Student: The target is a DUF86 domain-containing protein from Flavobacteriales bacterium, and the binder is a 94-residue minibinder.
Target sequence: MSEVRSDRVLIEHILEAIDQVLHYTKGMDLRAFLDNRLVQDGVIRNFMVMGEATKRISSEVRSAYPNVEWKKIAGMRDKLVHDYLGIDKHAVWLTVERVLPDARKRLEEIKDQLD
Starting binder sequence: DIDFLLDKVLEEFFDDDPEKLYEVLEEFAEAIEEESEEASEFFEEVLDLFQEFLDTDDSEEKEEIIEDMIEEGENFDFDDEQQALFWVVVYALQ

The predicted pose of the binder on its target:
Amino acid sequence: MSEVRSDRVLIEHILEAIDQVLHYTKGMDLRAFLDNRLVQDGVIRNFMVMGEATKRISSEVRSAYPNVEWKKIAGMRDKLVHDYLGIDKHAVWLTVERVLPDARKRLEEIKDQLD
Amino acid sequence: DIDFLLDKVLEEFFDDDPEKLYEVLEEFAEAIEEESEEASEFFEEVLDLFQEFLDTDDSEEKEEIIEDMIEEGENFDFDDEQQALFWVVVYALQ
Repeated sequence: MSEVRSDRVLIEHILEAIDQVLHYTKGMDLRAFLDNRLVQDGVIRNFMVMGEATKRISSEVRSAYPNVEWKKIAGMRDKLVHDYLGIDKHAVWLTVERVLPDARKRLEEIKDQLD
Repeated sequence: DIDFLLDKVLEEFFDDDPEKLYEVLEEFAEAIEEESEEASEFFEEVLDLFQEFLDTDDSEEKEEIIEDMIEEGENFDFDDEQQALFWVVVYALQ
């Protein structure tokens, strides 16, 4: 018997990952972020969690909430991490600072409406 | 405004659109001129290299241009927003 995840549970996983990233980076400026490999690795790990959960969100939810950047969230780990070139640290930092807060707000609203 | 241009540079980075990325960088160089003529001139030099990058189809020449951009950036004293925007552009072209 296979497990089936609801869209609400997937959104909860995405929100938990976002909260973890925002916690790790709280109060950091760019210099602090660039100097902290542990934080960078933690952020990238959570981007992987967010991306995999987002890929499983139903087309019904994605279509109902087009103001969320579903493709960006789903693909950002793959875009930001290279096998032999490393991490695009500056793009990671801008993503944390400029994308995640709005995504968090909108995903919380969706979660509340899926009850 | 600078916040808007940071949003656009990140958008064009994810979209893999180097011609639109060039336009964003051009707007950024103009937008920061009153705050720092030195930084604006630096980004104008980067735009010259970027134009050369767009003008060639030779992958080895493109890589040499990217190496020149990297050297310029390693020698310039950015503020945080300038640094983030510059390196996002460099990574987008690699």
Every shift in binding discussed here, like every structure, comes from computation, and no experiment has checked it. What does Q83R do to the parent sequence?

Tutor: The mutant ranks worse, so the parent sequence stays. Position 83 is in the binder's helix 5, where Gln83 packs against the target's Leu30 and His90 and hydrogen-bonds to His90. Arg83 keeps the packing but loses that bond, and its positive charge sits close to the target's Arg31. Repulsion between the two is a likely reason.

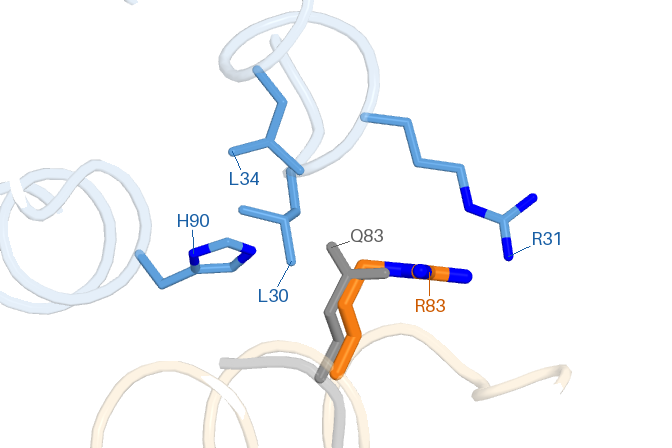
Q83R, with the old side chain in gray, the new one in orange and the target's Leu30, Arg31, Leu34 and His90 in blue. Dashes in these pictures mark polar contacts in a single prediction; the description keeps to bonds found in a majority of the models.

Student: Next is W87Y, also in helix 5. How does it fare?

Tutor: It ranks about the same, and the parent sequence is kept. Trp87 packs on the target's His90, and so does Tyr87. One aromatic ring probably stands in for the other here. Nearby, contact with the target's Arg98 passes from the binder's Leu6 to its Leu10.

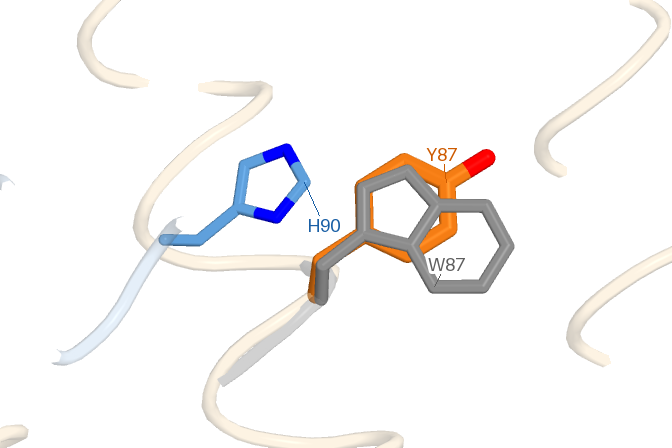
W87Y beside the target's His90.

Student: What about D16W, in the loop after helix 1?

Tutor: The calculation strongly disfavors it: the mutant ranks far worse and is dropped. Asp16 forms a salt bridge with the target's Lys79, while Trp16 makes only marginal contact with that lysine. An uncharged ring cannot replace the charge pairing, which probably accounts for part of the drop. Two hydrogen bonds elsewhere also go, from Phe13's backbone to Lys79 and from Gln83 to His90.

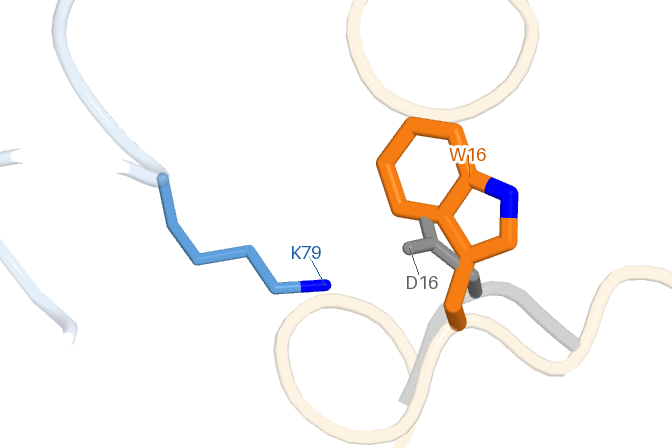
D16W near the target's Lys79.

Student: And V88N, back in helix 5?

Tutor: This mutant also ranks far worse, leaving the parent sequence unchanged. Val88 packs on the target's His90 and Ala91. The model cannot place Asn88 with any confidence, so its contacts are unknown. A plausible reading is that a polar amide suits this spot less well than a compact greasy side chain.

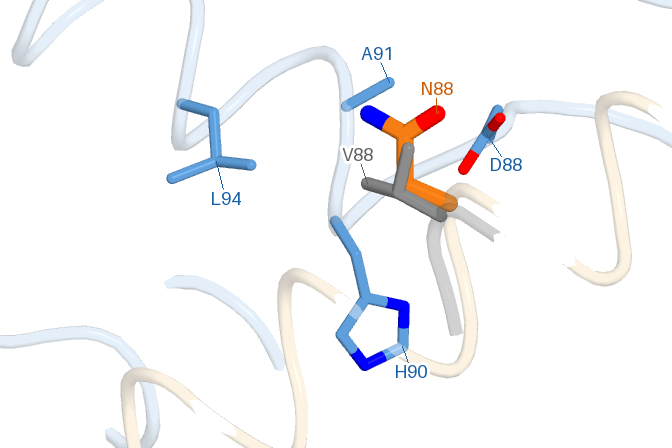
V88N with the target's Asp88, His90, Ala91 and Leu94.

Student: Now a double replacement, D3Y/D80E, with one change in helix 1 and one in helix 5. What happens?

Tutor: The pair ranks about the same and is not carried forward. Asp3 holds the target's Arg98 through a salt bridge and a backbone hydrogen bond; Tyr3 only packs on it. Glu80 still packs on the target's Leu30 and still sits near the like-charged Asp29, but adds a hydrogen bond to Leu30's backbone. A loss at one site may offset a gain at the other, though the pair cannot show that.

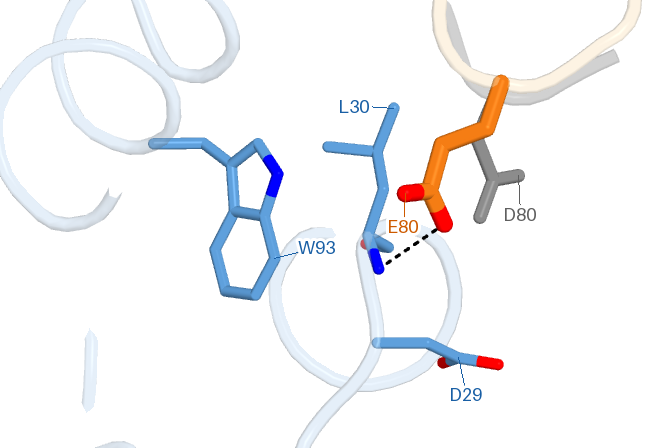
D80E with the target's Asp29, Leu30 and Trp93.

Student: How does the helix 5 pair Q83F/A84L do?

Tutor: It ranks worse, and the parent sequence stands. Phe83 packs on the target's Arg31, Leu34 and His90, giving up Leu30 and the hydrogen bond to His90. Leu84 keeps Ala84's contacts with Trp93 and Leu94 and adds Leu30 and His90. That is more greasy contact, not less, so the contacts don't explain the result, and neither replacement can be blamed alone.

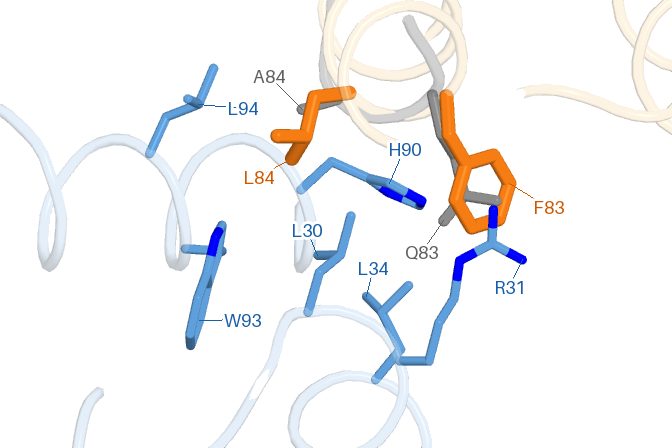
Q83F and A84L with the target's Leu30, Arg31, Leu34, His90, Trp93 and Leu94.

Student: What does D3S/Y91S do, at the two ends of the binder?

Tutor: The mutant ranks better and becomes the new parent sequence. In helix 1, Ser3 gives up Asp3's salt bridge with the target's Arg98 but still hydrogen-bonds to it through both backbone and side chain. In helix 5, Tyr91 packs on the target's Asp88, whereas Ser91 hydrogen-bonds to it. A small hydroxyl may suit that acidic residue, but the two replacements were never separated.

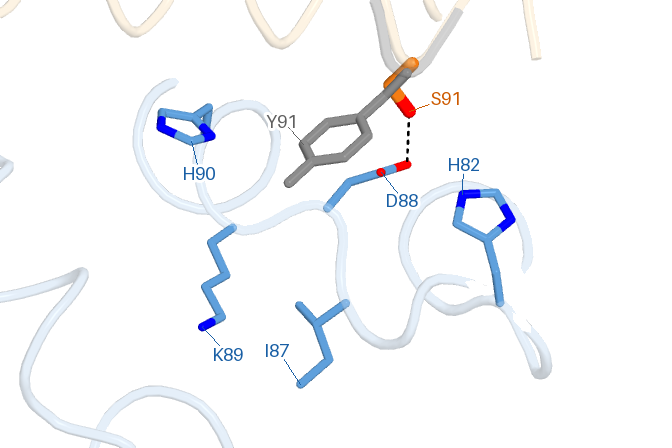
Y91S with the target's His82, Ile87, Asp88, Lys89 and His90.

Student: On that new parent, what is the effect of F13Y in helix 1?

Tutor: It is favored by the calculation, and Tyr13 joins the parent sequence. Phe13 packs on the target's Lys79, Leu80 and Ala91, with a backbone hydrogen bond to Lys79. Tyr13 keeps all of this, and its side chain adds hydrogen bonds to Lys79's backbone and to Asp88. The extra hydroxyl is the likely source of the gain. Ser91 now packs on Asp88 instead of hydrogen-bonding to it.

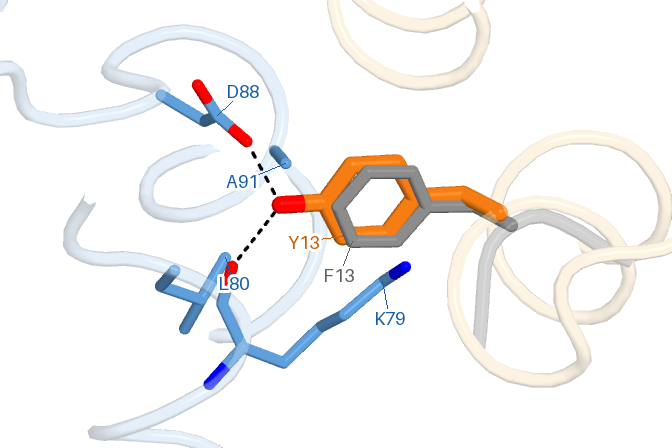
F13Y with the target's Lys79, Leu80, Asp88 and Ala91.

Student: Does D16W behave any differently in this improved background?

Tutor: It still ranks worse, though the drop is less severe than before, and Asp16 stays. Trp16 finds no lasting contact with the target, and the salt bridge to Lys79 is lost again. Both results fit a need for negative charge beside that lysine.

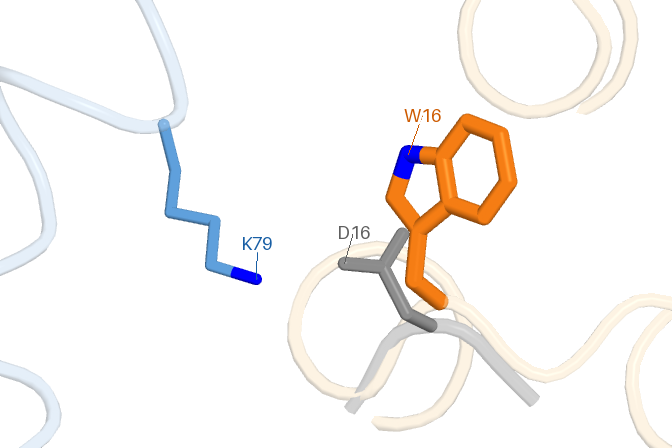
D16W near the target's Lys79, in the newer parent sequence.

Student: What about F4E in helix 1?

Tutor: The ranking hardly moves, and the replacement is not kept. Neither Phe4 nor Glu4 has a steady contact with the target. Even a change from aromatic to charged seems to matter little to predicted binding at a position that doesn't touch the partner.

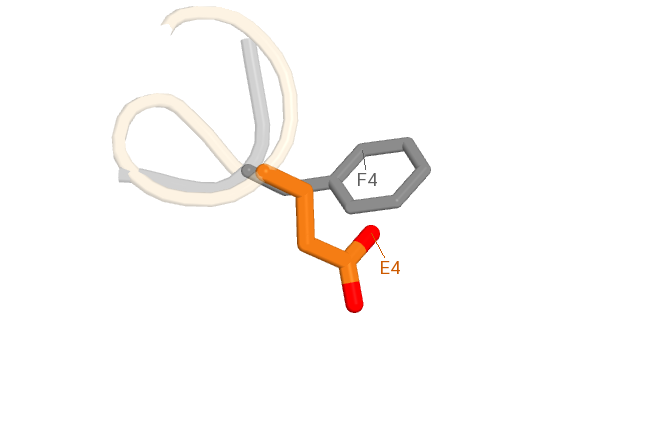
F4E, with no target residue close enough to be drawn.

Student: How does L10M/F14L, a pair in helix 1, turn out?

Tutor: It ranks far worse, and both original residues remain. Met10 still packs on the target's Ala91 and Leu94 but swaps Thr95 for Val99. Leu14 keeps Lys72 and Lys79 but loses Met76 and Leu80. Tyr13 also loses its side-chain bond to Lys79's backbone. The smaller, non-aromatic Leu14 may fill the site poorly, but this pair alone can't assign the blame.

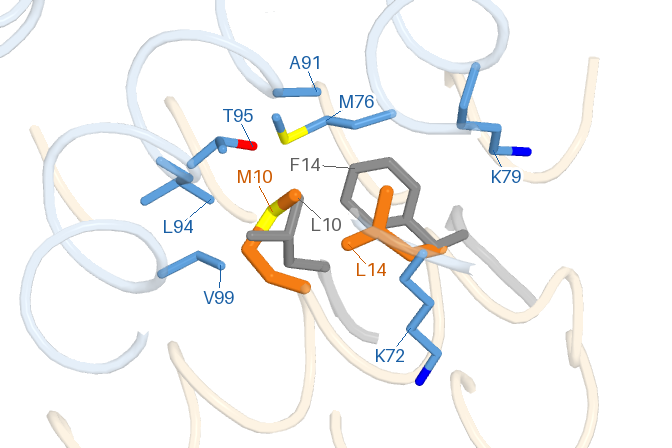
L10M and F14L with the target's Lys72, Met76, Lys79, Ala91, Leu94, Thr95 and Val99.

Student: And V9I/Y13L, also in helix 1?

Tutor: The calculation disfavors it heavily, and the parent sequence is unchanged. Residue 9 grazes the target's Leu94 either way. Leu13 keeps the backbone hydrogen bond and the packing on Lys79, but loses both side-chain hydrogen bonds and the packing on Leu80, Asp88 and Ala91. Losing the ring and hydroxyl together is the likelier cause, although V9I was not tested separately.

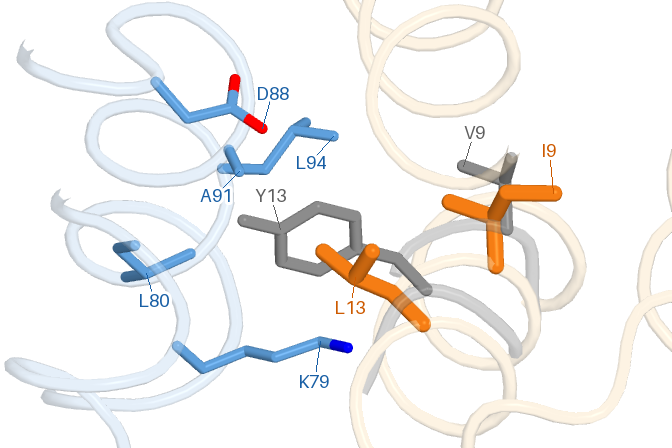
V9I and Y13L with the target's Lys79, Leu80, Asp88, Ala91 and Leu94.

Student: What if Leu6 in helix 1 is made acidic, with L6D?

Tutor: That mutant ranks far worse and is rejected. Leu6 packs on the target's Arg98, and Asp6 forms a salt bridge with it. Yet Asp7 loses its own salt bridge to the same arginine, and Ser3 loses both hydrogen bonds to it. The new acid probably displaces existing partners rather than adding to them.

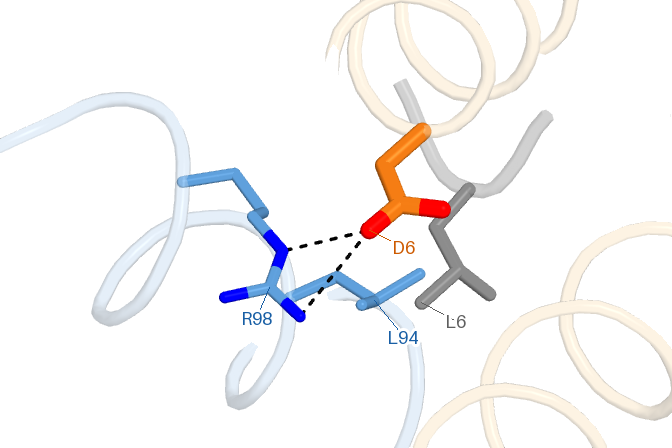
L6D with the target's Leu94 and Arg98.

Student: Position 83 again: what does Q83A do?

Tutor: It ranks about the same, so Gln83 is retained. In the current parent sequence Gln83 packs on the target's Leu30 and His90, with no hydrogen bond; Ala83 only grazes them. That packing seems to add little to predicted binding.

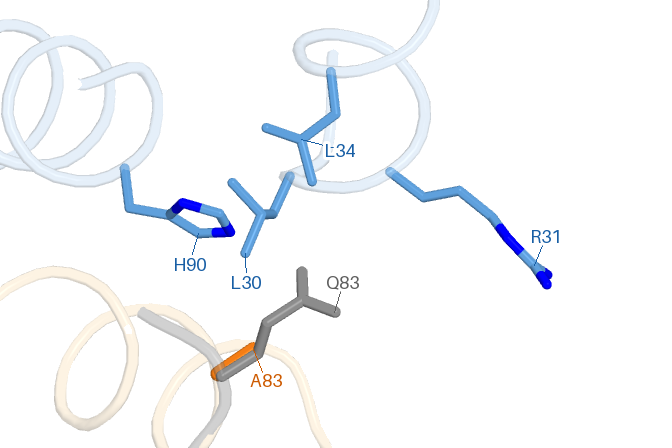
Q83A with the target's Leu30, Arg31, Leu34 and His90.

Student: What does F14L do by itself?

Tutor: It ranks far worse, so Phe14 stays. Phe14 packs on the target's Lys72, Met76, Lys79 and Leu80. Leu14 reaches Lys72, Gly75 and Met76 only, and Tyr13 and Ser3 each lose a hydrogen bond. The broad ring probably covers this surface better. This single replacement is damaging enough that L10M need not have contributed to the earlier pair's failure.

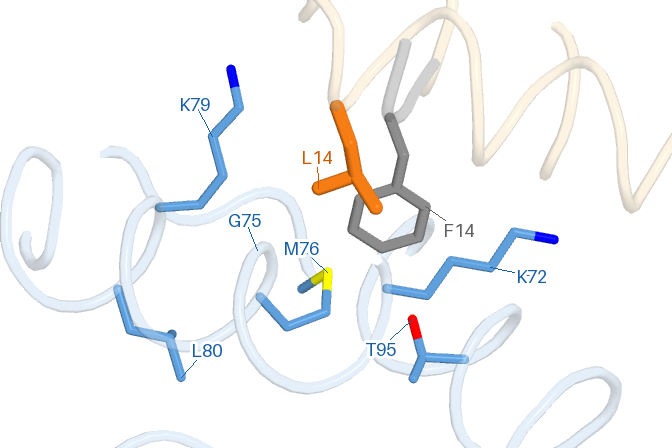
F14L with the target's Lys72, Gly75, Met76, Lys79, Leu80 and Thr95.

Student: How about D7A in helix 1?

Tutor: The mutant ranks worse, and Asp7 is kept. Asp7 forms a salt bridge with the target's Arg98, which Ala7 scarcely meets. Glu81, in the binder's helix 5, picks up a salt bridge to that arginine, but this apparently doesn't make up for the missing acid.

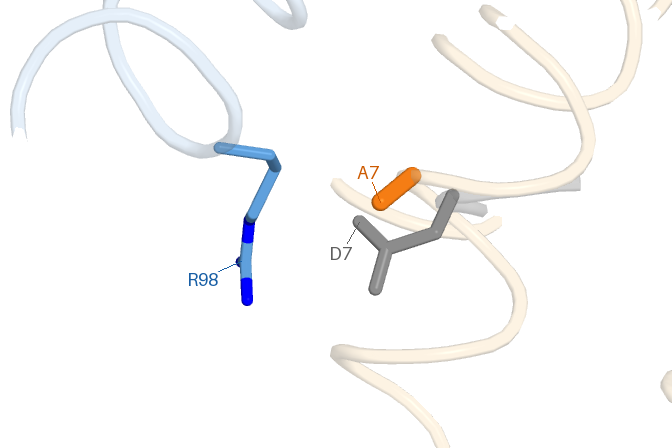
D7A beside the target's Arg98.

Student: Can a polar, non-aromatic residue serve at position 13, as in Y13Q?

Tutor: The calculation says no: it ranks far worse, and Tyr13 remains. Gln13 can't be placed confidently, so its contacts are uncertain. It can hydrogen-bond but has no ring, which suggests that polarity alone is not enough here.

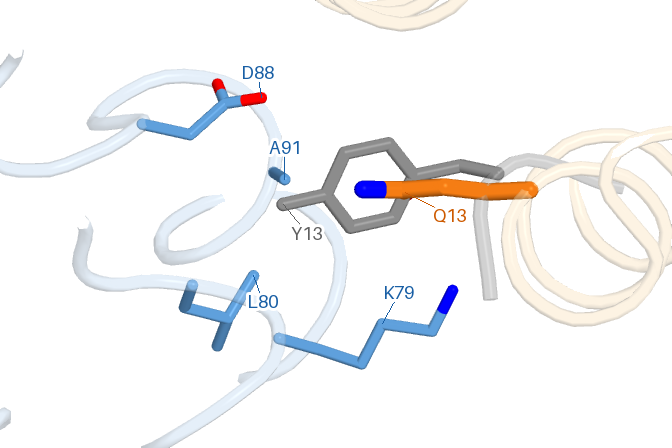
Y13Q with the target's Lys79, Leu80, Asp88 and Ala91.

Student: And L25V/V88T, in helices 2 and 5?

Tutor: The pair ranks about the same, and the parent sequence is kept. Residue 25 has no steady target contact before or after. Thr88 gives up Val88's packing on His90 but still packs on Ala91, adds Leu94, and hydrogen-bonds to Ala91's backbone. Thr is close to Val in size and keeps a methyl group, which may be why it is tolerated.

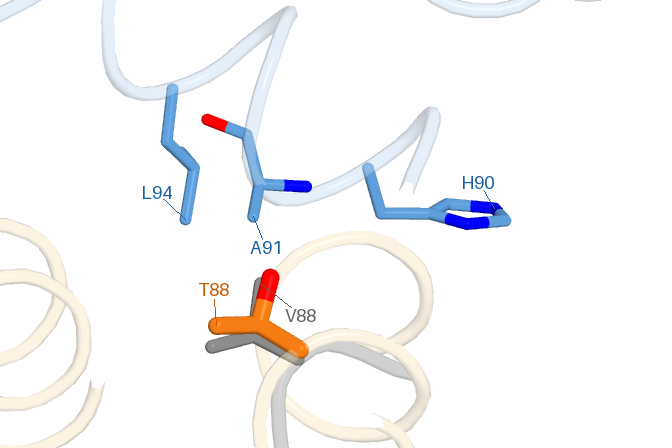
V88T with the target's His90, Ala91 and Leu94.

Student: So which design comes out best overall?

Tutor: The one carrying D3S/F13Y/Y91S, which is predicted to rank far better than the starting design.
Best binder sequence: DISFLLDKVLEEYFDDDPEKLYEVLEEFAEAIEEESEEASEFFEEVLDLFQEFLDTDDSEEKEEIIEDMIEEGENFDFDDEQQALFWVVVSALQ

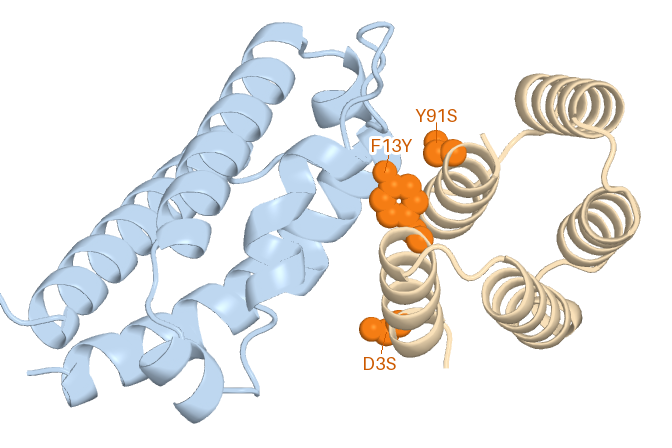
The whole complex, with the target in pale blue, the binder in pale orange and the side chains that differ from the start as orange spheres.

Student: What, then, does this target want from a binder?

Tutor: The predictions favor a helix 1 that brings both rings and acids. Position 13 wants Tyr, which combines a ring with a hydroxyl; Phe ranks lower, Gln falls far behind, and Leu does too, though it was tested alongside V9I. Position 14 wants Phe rather than Leu. Asp16 and Asp7 should stay acidic to pair with the target's Lys79 and Arg98. Position 6 should stay greasy, since another acid there disrupts the neighbors that already hold Arg98.

In helix 5, position 88 wants a compact side chain: Val works, Thr seems tolerated, and Asn is to be avoided. Position 87 accepts Trp or Tyr. Position 83 is forgiving of Ala, but Arg is best avoided near the target's Arg31. Ser at positions 3 and 91 is favored as a pair, with the credit unassigned. Leu10 packs on the target's Ala91, Leu94 and Thr95, but no replacement there was tested alone. Position 4, away from the interface, has little influence on predicted binding.